Design notes on a minibinder for a Bacteroidota glutaredoxin

The target was a glutaredoxin from Bacteroidota, possibly one domain of a longer protein.

Target sequence: MQFHPNELLLIYHDPSSSTGKQTRAYARSVSNHVNEVDLHNVRFTTTLWKEILNMLDCKPKDLLDKSNPEYQAKVRGNTFTMTGWLEVLMNNPHLLKAPIAVFNNRAVVCQKPTDILKLEVNSRSSSKVPPHLRPRVIE
Starting binder sequence: SRLRKRLKAFKEVVIDDVLDQLKERGIPPVPREELVEVMMRIARKLLEQAEKLGDEEIEKMVRELLGDKGKEQIEIVIKVVKKEYKMLIQ

Folding the sequences together gives this model.
Amino acid sequence: MQFHPNELLLIYHDPSSSTGKQTRAYARSVSNHVNEVDLHNVRFTTTLWKEILNMLDCKPKDLLDKSNPEYQAKVRGNTFTMTGWLEVLMNNPHLLKAPIAVFNNRAVVCQKPTDILKLEVNSRSSSKVPPHLRPRVIE
Amino acid sequence: SRLRKRLKAFKEVVIDDVLDQLKERGIPPVPREELVEVMMRIARKLLEQAEKLGDEEIEKMVRELLGDKGKEQIEIVIKVVKKEYKMLIQ
């Protein structure tokens, strides 16, 4: 799997869920070219997970659904090296807590479907957008 | 154009969720074309004013446009519009 310019990569394990469907709908407002990846059908390499984690600037365990019984059984309480964490992600995509979107070397965890809108970069049209609809600046 | 695409997604998300929730609860569907009319009016209002739509304004618009529908249908539309609008603006 390669990252392509102006292509939004939408990564999830449950595309038929309410969250998956809603995130997909908003993805189309970010890019005309959306590449959807269902992790039940595509296995990411540890190299690809490392690249995604670097773009997200977060810890591997921050991507996982800690309320999932399988997380409790396989992950909680264990200490992993970074290589070990990448293997956890590679082998357990069903433990992802939320869809992940990658666009033009940026990434976001879509904890709510509208989080994908943070990947929009068109700031020159902000003055025409009513104030209550303008993107929030991250502090 | 991006704002229009965002509002298109917002309308689609609301309409699909309303229809899903009505189906899940066994409540007769509101015809999709009527939900489209409601959401087009709401989207137009969102573009026209500088301030947020308040909960009461949303309720008024939905009741005016769907006044011939059952109580449960109207309440689900209002609920979903409020929820999705809140997520859209944060």

Every structure and every outcome in these notes was computed by a model; none was measured in an experiment.

The first design carried D17Q/E51A/E84K/L88M, made on the starting binder as the parent. D17 in helix 1 and E84 in helix 4 each lightly touched the target's Q22. L88, also in helix 4, made slight contact with Y26, T114, L117 and L133, and E51, in a loop, gave a backbone H-bond to H132. Once D17Q/E51A/E84K/L88M was introduced, the binder became a much weaker one by prediction. The model no longer placed it with confidence, so no new contacts can be described. One possible factor is that E84K put a positive charge near the target's K21, where an acid had been.

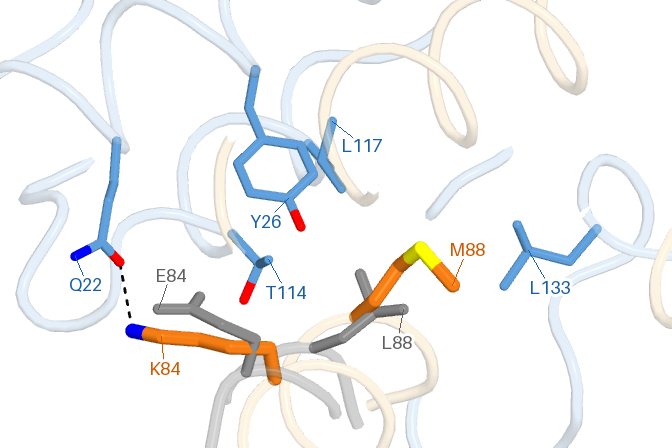
Close-up of L88M and E84K with the target's Q22, Y26, T114, L117 and L133; the old side chains are gray, the new ones orange and the target's residues blue. The close-ups each come from a single predicted structure, whose polar contacts are dashed; the text follows the consensus of the predictions, so the two can differ.

Next came V13D/K52L/Y85K on the same parent. V13 sat in helix 1 against the target's Q22 and Y26. K52, in a loop, only grazed H132, while Y85 in helix 4 made an H-bond to H132. As long as V13D/K52L/Y85K was included, the binder was predicted to underperform the parent by a wide margin. The modelled pose was lost. D13 would have set a charge against the ring of Y26, where a nonpolar side chain had been, which may have contributed.

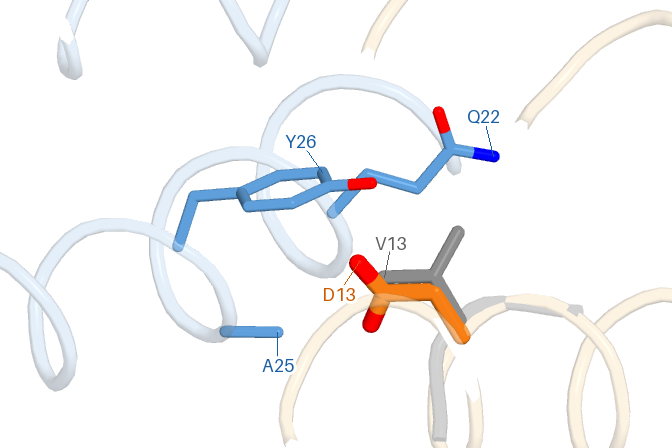
Close-up of V13D, laid onto the earlier design's pose, with the target's Q22, A25 and Y26.

The following design, again from the starting binder, was K5Q/L47Y/E51L. K5 in helix 1 lay against the target's S29 and made an H-bond to N32. L47 in helix 2 had a faint contact with P130, and E51 gave its backbone H-bond to H132. For the K5Q/L47Y/E51L variant, the predicted strength of binding shrank greatly, and no dependable pose remained. Q5 is polar but shorter than lysine and uncharged, so it may have served S29 and N32 less well.

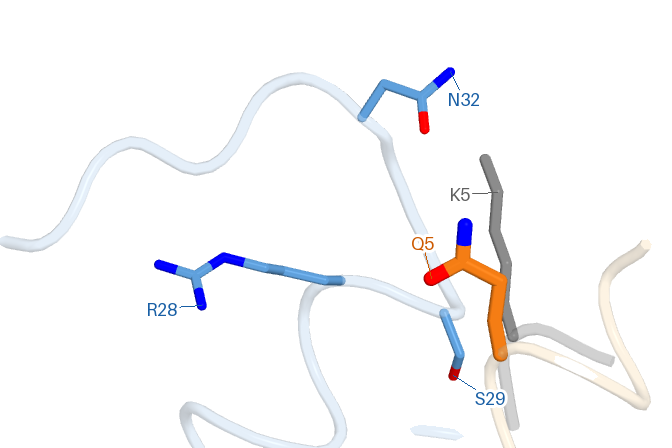
Close-up of K5Q with the target's R28, S29 and N32.

E12Q/D20W/Q49F was then tried on the unchanged parent. E12 in helix 1 brushed the target's A25, D20 in the same helix formed a salt bridge with K21, and Q49 in a loop gave a backbone H-bond to H132. E12Q/D20W/Q49F left the binder's predicted hold on the target far looser than the parent's. The arrangement at the interface could not be modelled reliably. Tryptophan has no charge to offer K21, a likely part of the loss.

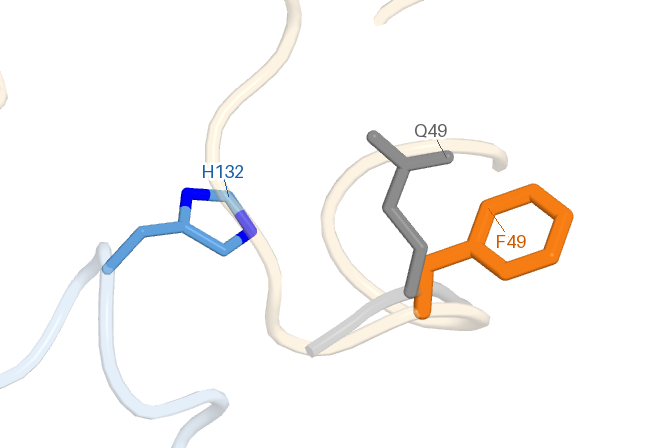
Close-up of Q49F, laid onto the earlier design's pose, with the target's H132.

The next design combined K5P/D20E/Q49E/E51M. K5 still met S29 and N32, D20 paired with K21, and Q49 and E51 both gave backbone H-bonds to H132. The K5P/D20E/Q49E/E51M variant was built from the parent, and toward the target it was predicted to be much the weaker binder. Again the pose was uncertain. D20E kept the negative charge, so loss of charge at 20 cannot be the reason here; P5, which lacks lysine's long charged side chain, is a more plausible contributor.

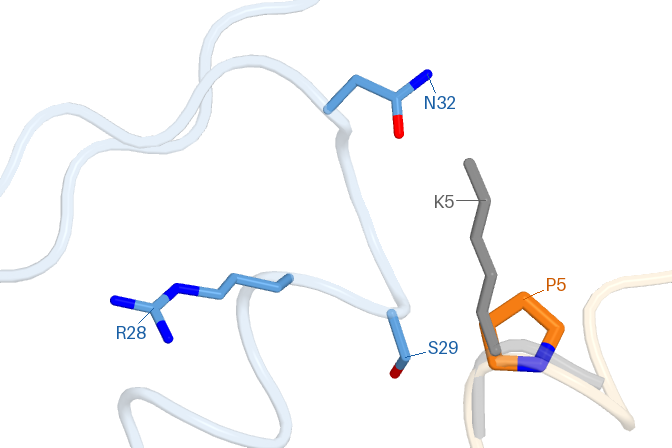
Close-up of K5P with the target's R28, S29 and N32.

Q49Y/K52E/Y85H changed three binder residues near the target's H132. Q49 reached it by a backbone H-bond, K52 touched it slightly, and Y85 made an H-bond to it. Once Q49Y/K52E/Y85H was introduced, the binder became a far weaker one in the model's estimate, with no trustworthy placement. The swaps were not tested apart, and the contacts do not show which one mattered.

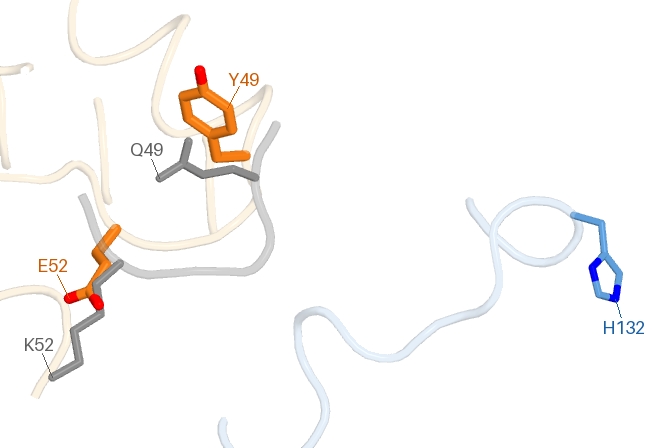
Close-up of Q49Y and K52E with the target's H132.

K5R/F10L/M61I/I89M came next, still on the starting binder. K5 lay against S29 and made its H-bond to N32. F10 in helix 1 lightly touched Y26, M61 in helix 3 had no steady contact with the target, and I89 in helix 4 grazed H132, L133 and R136. As long as K5R/F10L/M61I/I89M was included, the binder was predicted to outbind the parent, a plain gain. These four swaps were carried forward as the new parent. The pose shifted. R5 stayed against S29, and its side chain now made an H-bond to that residue's backbone. L10 kept the light touch on Y26, I61 still met nothing steadily, and M89 lost its contacts. Elsewhere, R2 settled against E120 in a salt bridge, and M87 gained contact with T114 but lost its backbone H-bond there. The opposite charges of R2 and E120 may explain part of the gain, though no single swap can be credited.

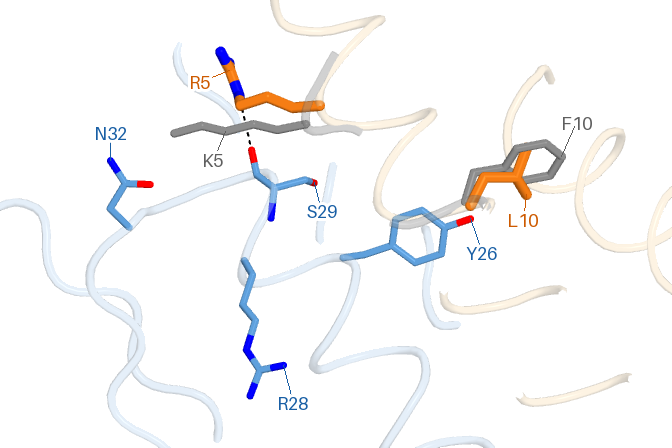
Close-up of K5R and F10L with the target's Y26, R28, S29 and N32.

On this new parent, R6Y/A9Y/D20W altered three positions in helix 1. R6 lay against the target's L117 and formed a salt bridge with E120, A9 sat against Y26, and D20 paired with K21. For the R6Y/A9Y/D20W variant, the predicted strength of binding shrank severely, and the modelled interface dissolved into uncertainty. Neither Y6 nor W20 carries a charge to replace the two salt bridges, which probably hurt.

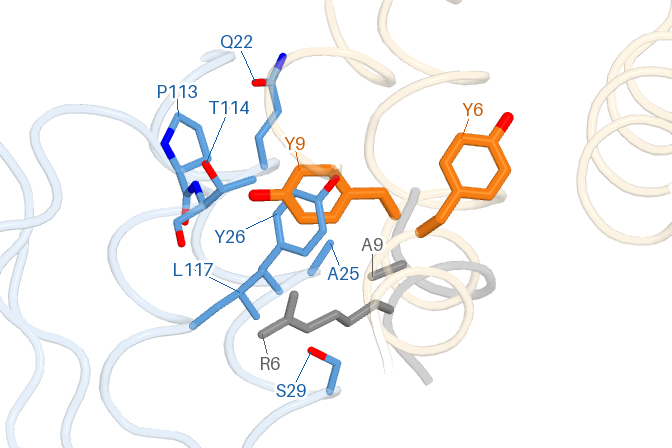
Close-up of A9Y and R6Y, laid onto the earlier design's pose, with the target's Q22, A25, Y26, S29, P113, T114 and L117.

R2D/R5S/R6H/L88S followed. R2, near the start of helix 1, held E120 by a salt bridge and made a side-chain H-bond to the backbone of V121. R5 met S29, R6 met L117 and E120, and L88 lay against Y26 and T114. R2D/R5S/R6H/L88S left the binder's predicted hold much looser than the parent's, without a confident pose. D2 would have faced E120 with a like charge, a reasonable suspect among the four swaps.

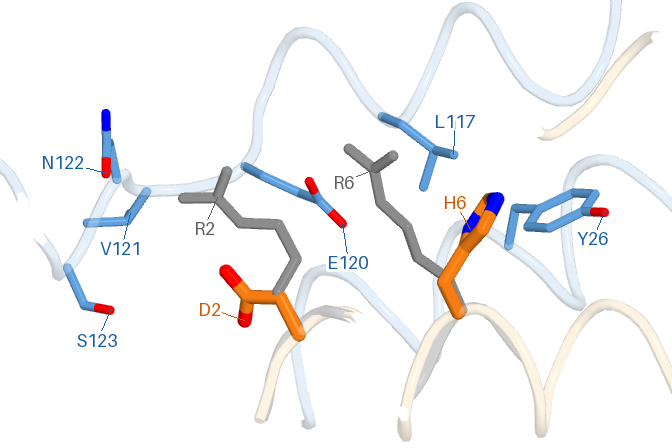
Close-up of R2D and R6H, laid onto the earlier design's pose, with the target's Y26, L117, E120, V121, N122 and S123.

R2Q/D17K/M87T was the next design. R2 had the same contacts with E120 and V121, D17 lightly touched Q22, and M87 in helix 4 sat against K112 and T114. The R2Q/D17K/M87T variant was built from the parent, and toward the target it was predicted to be by far the weaker binder. Its pose was not dependable. Q2 is polar but neutral, so it could not keep the salt bridge with E120.

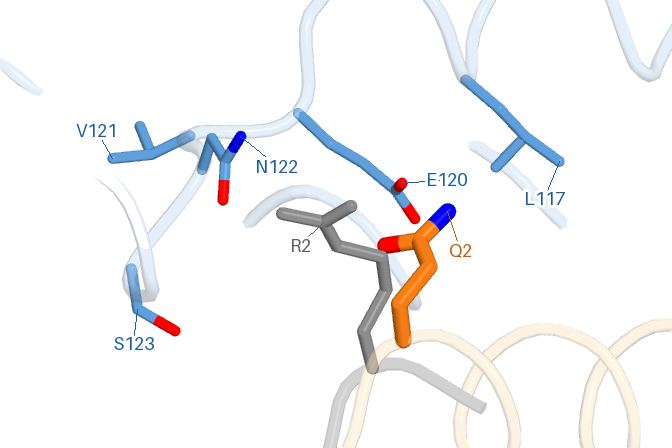
Close-up of R2Q, laid onto the earlier design's pose, with the target's L117, E120, V121, N122 and S123.

R2G/D17W/Q90M also changed the contact with E120 and V121. D17 still had only its slight touch on Q22, and Q90, in the loop at the binder's end, grazed K112. Once R2G/D17W/Q90M was introduced, the binder became a much weaker one by prediction, and the model could not settle on a placement. Glycine has no side chain with which to hold E120, which may account for some of the drop.

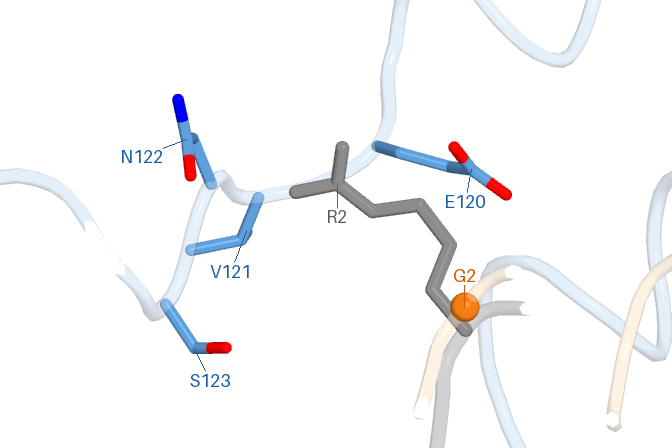
Close-up of R2G, laid onto the earlier design's pose, with the target's E120, V121, N122 and S123.

The next design was R6S/E84H/M87Y. R6 held L117 and E120, E84 touched Q22 lightly, and M87 sat against K112 and T114. As long as R6S/E84H/M87Y was included, the binder was predicted to fall far short of the parent. This time new contacts could be read, in a shifted pose. H84 sat more firmly against Q22, and Y87 covered K112, P113 and T114 while its backbone made an H-bond to T114. L3 gained contact with L133. S6, however, only grazed Y26, S29 and L117; R2 lost its H-bond to V121, and L88 lost Y26. The missing salt bridge from R6 to E120 may have outweighed the added contacts.

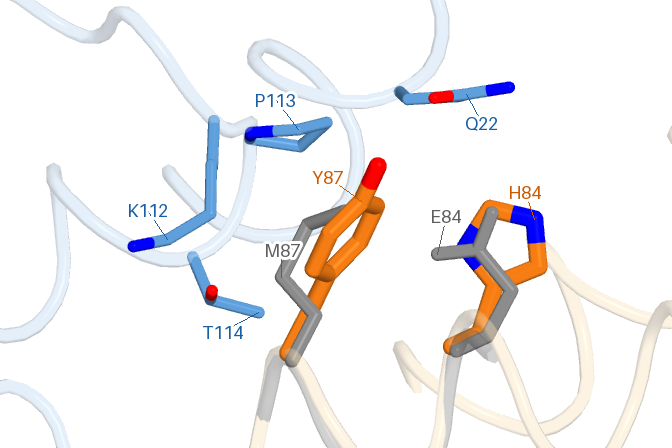
Close-up of M87Y and E84H, with the old binder laid onto the new pose, and the target's Q22, K112, P113 and T114.

R5W/L10I/D17P returned to helix 1. R5 lay against S29 with its side-chain H-bond to the backbone there, L10 touched Y26 slightly, and D17 did the same with Q22. For the R5W/L10I/D17P variant, the predicted strength of binding shrank by a large amount, and no reliable pose emerged. W5 is bulky and uncharged, a poor stand-in for arginine beside polar S29, though the other swaps may have contributed.

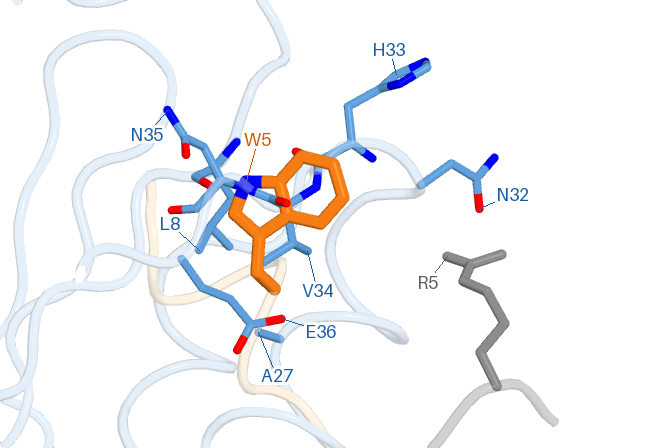
Close-up of R5W, laid onto the earlier design's pose, with the target's L8, A27, N32, H33, V34, N35 and E36.

R2L/R6K/E12S/E84L was tried on the same parent. R2 and R6 both formed salt bridges with E120, E12 lightly touched A25 and R28, and E84 brushed Q22. R2L/R6K/E12S/E84L left the binder's predicted hold on the target far looser than before, and its placement was unclear. K6 kept a positive charge, but L2 could not, so a weakened grip on E120 is one plausible cause.

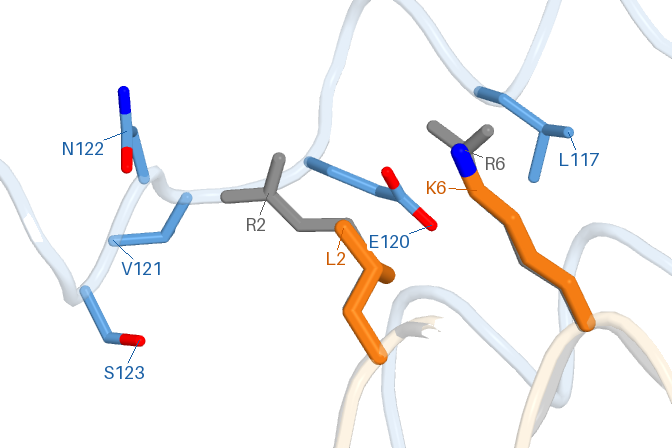
Close-up of R2L and R6K, laid onto the earlier design's pose, with the target's L117, E120, V121, N122 and S123.

R2E/D20Y/M87L then altered the contacts of R2 with E120 and V121, of D20 with K21, and of M87 with K112 and T114. The R2E/D20Y/M87L variant was built from the parent, and toward the target it was predicted to be much the weaker binder, again with no settled pose. E2 would have brought a negative charge to the acidic E120, a likely source of repulsion.

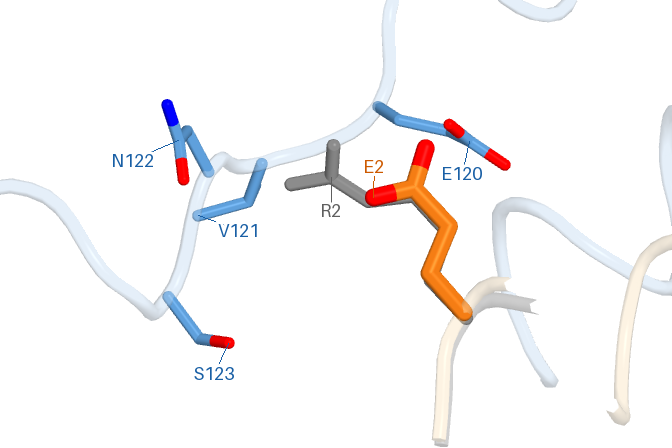
Close-up of R2E, laid onto the earlier design's pose, with the target's E120, V121, N122 and S123.

K11E/E48D/E84Q was also made on that parent. K11 in helix 1 and E48 in helix 2 had no steady contact with the target, and E84 had only its light touch on Q22. Once K11E/E48D/E84Q was introduced, the binder became a far tighter one by prediction, and all three swaps were kept. E11 and D48 still met nothing steadily, and Q84 touched Q22 as lightly as before. M87 regained its backbone H-bond to T114, while R2 lost its H-bond to the backbone of V121. These small changes do not explain so large a gain.

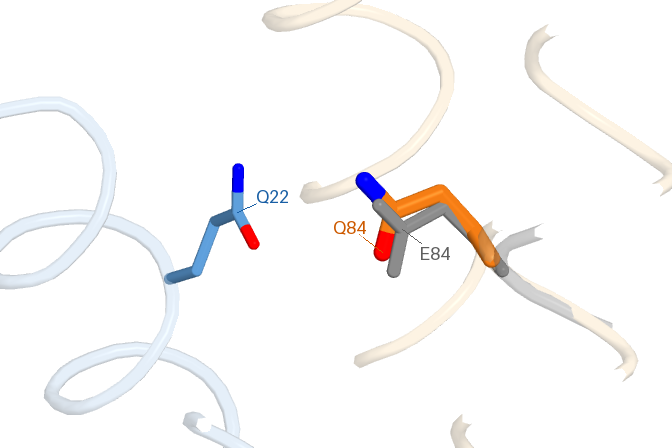
Close-up of E84Q with the target's Q22.

This last design was the best overall, combining K5R/F10L/M61I/I89M with K11E/E48D/E84Q.

Final binder sequence: SRLRRRLKALEEVVIDDVLDQLKERGIPPVPREELVEVMMRIARKLLDQAEKLGDEEIEKIVRELLGDKGKEQIEIVIKVVKKQYKMLMQ

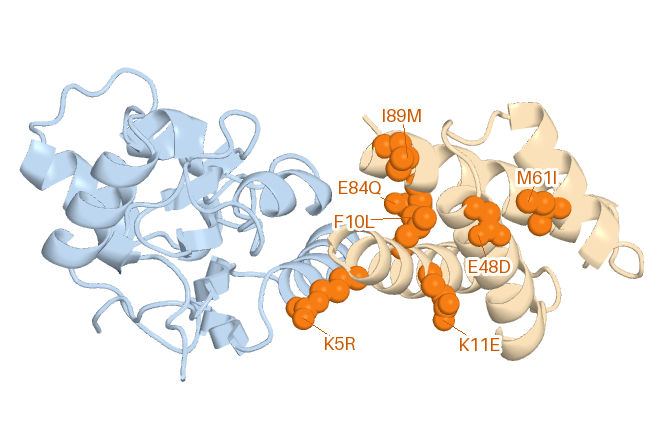
The whole final complex, with the target pale blue, the binder pale orange and the side chains that differ from the start shown as orange spheres.

The predictions favor a binder that lays helix 1 along this target with charges matched to it. Arginine suited positions 2 and 6, where both side chains pair with E120; every replacement tried there fell, even R6K, though always alongside other swaps. Position 5 favored a long, positively charged side chain beside S29. Acids suited position 12, facing R28, and position 20, facing K21; D20E also fell, but in mixed company. Between these charges, small A9 and nonpolar V13 fit around Y26 and Q22, and a bulky or charged side chain there is best avoided.

In helix 4, M87 and L88 supplied nonpolar contact around T114, with M87 also reaching K112 and P113 and L88 reaching Y26. Their replacements fell too, never tested alone. At 84, neutral, polar glutamine came with a large predicted gain, while lysine, histidine and leucine came with losses. The contacts to H132 that marked the starting binder are not among the final design's confident ones, so they look less essential than the grip on E120, K21 and T114. Extra contact was no guarantee either: M87Y and E84H both added some in a design that was predicted to be far weaker.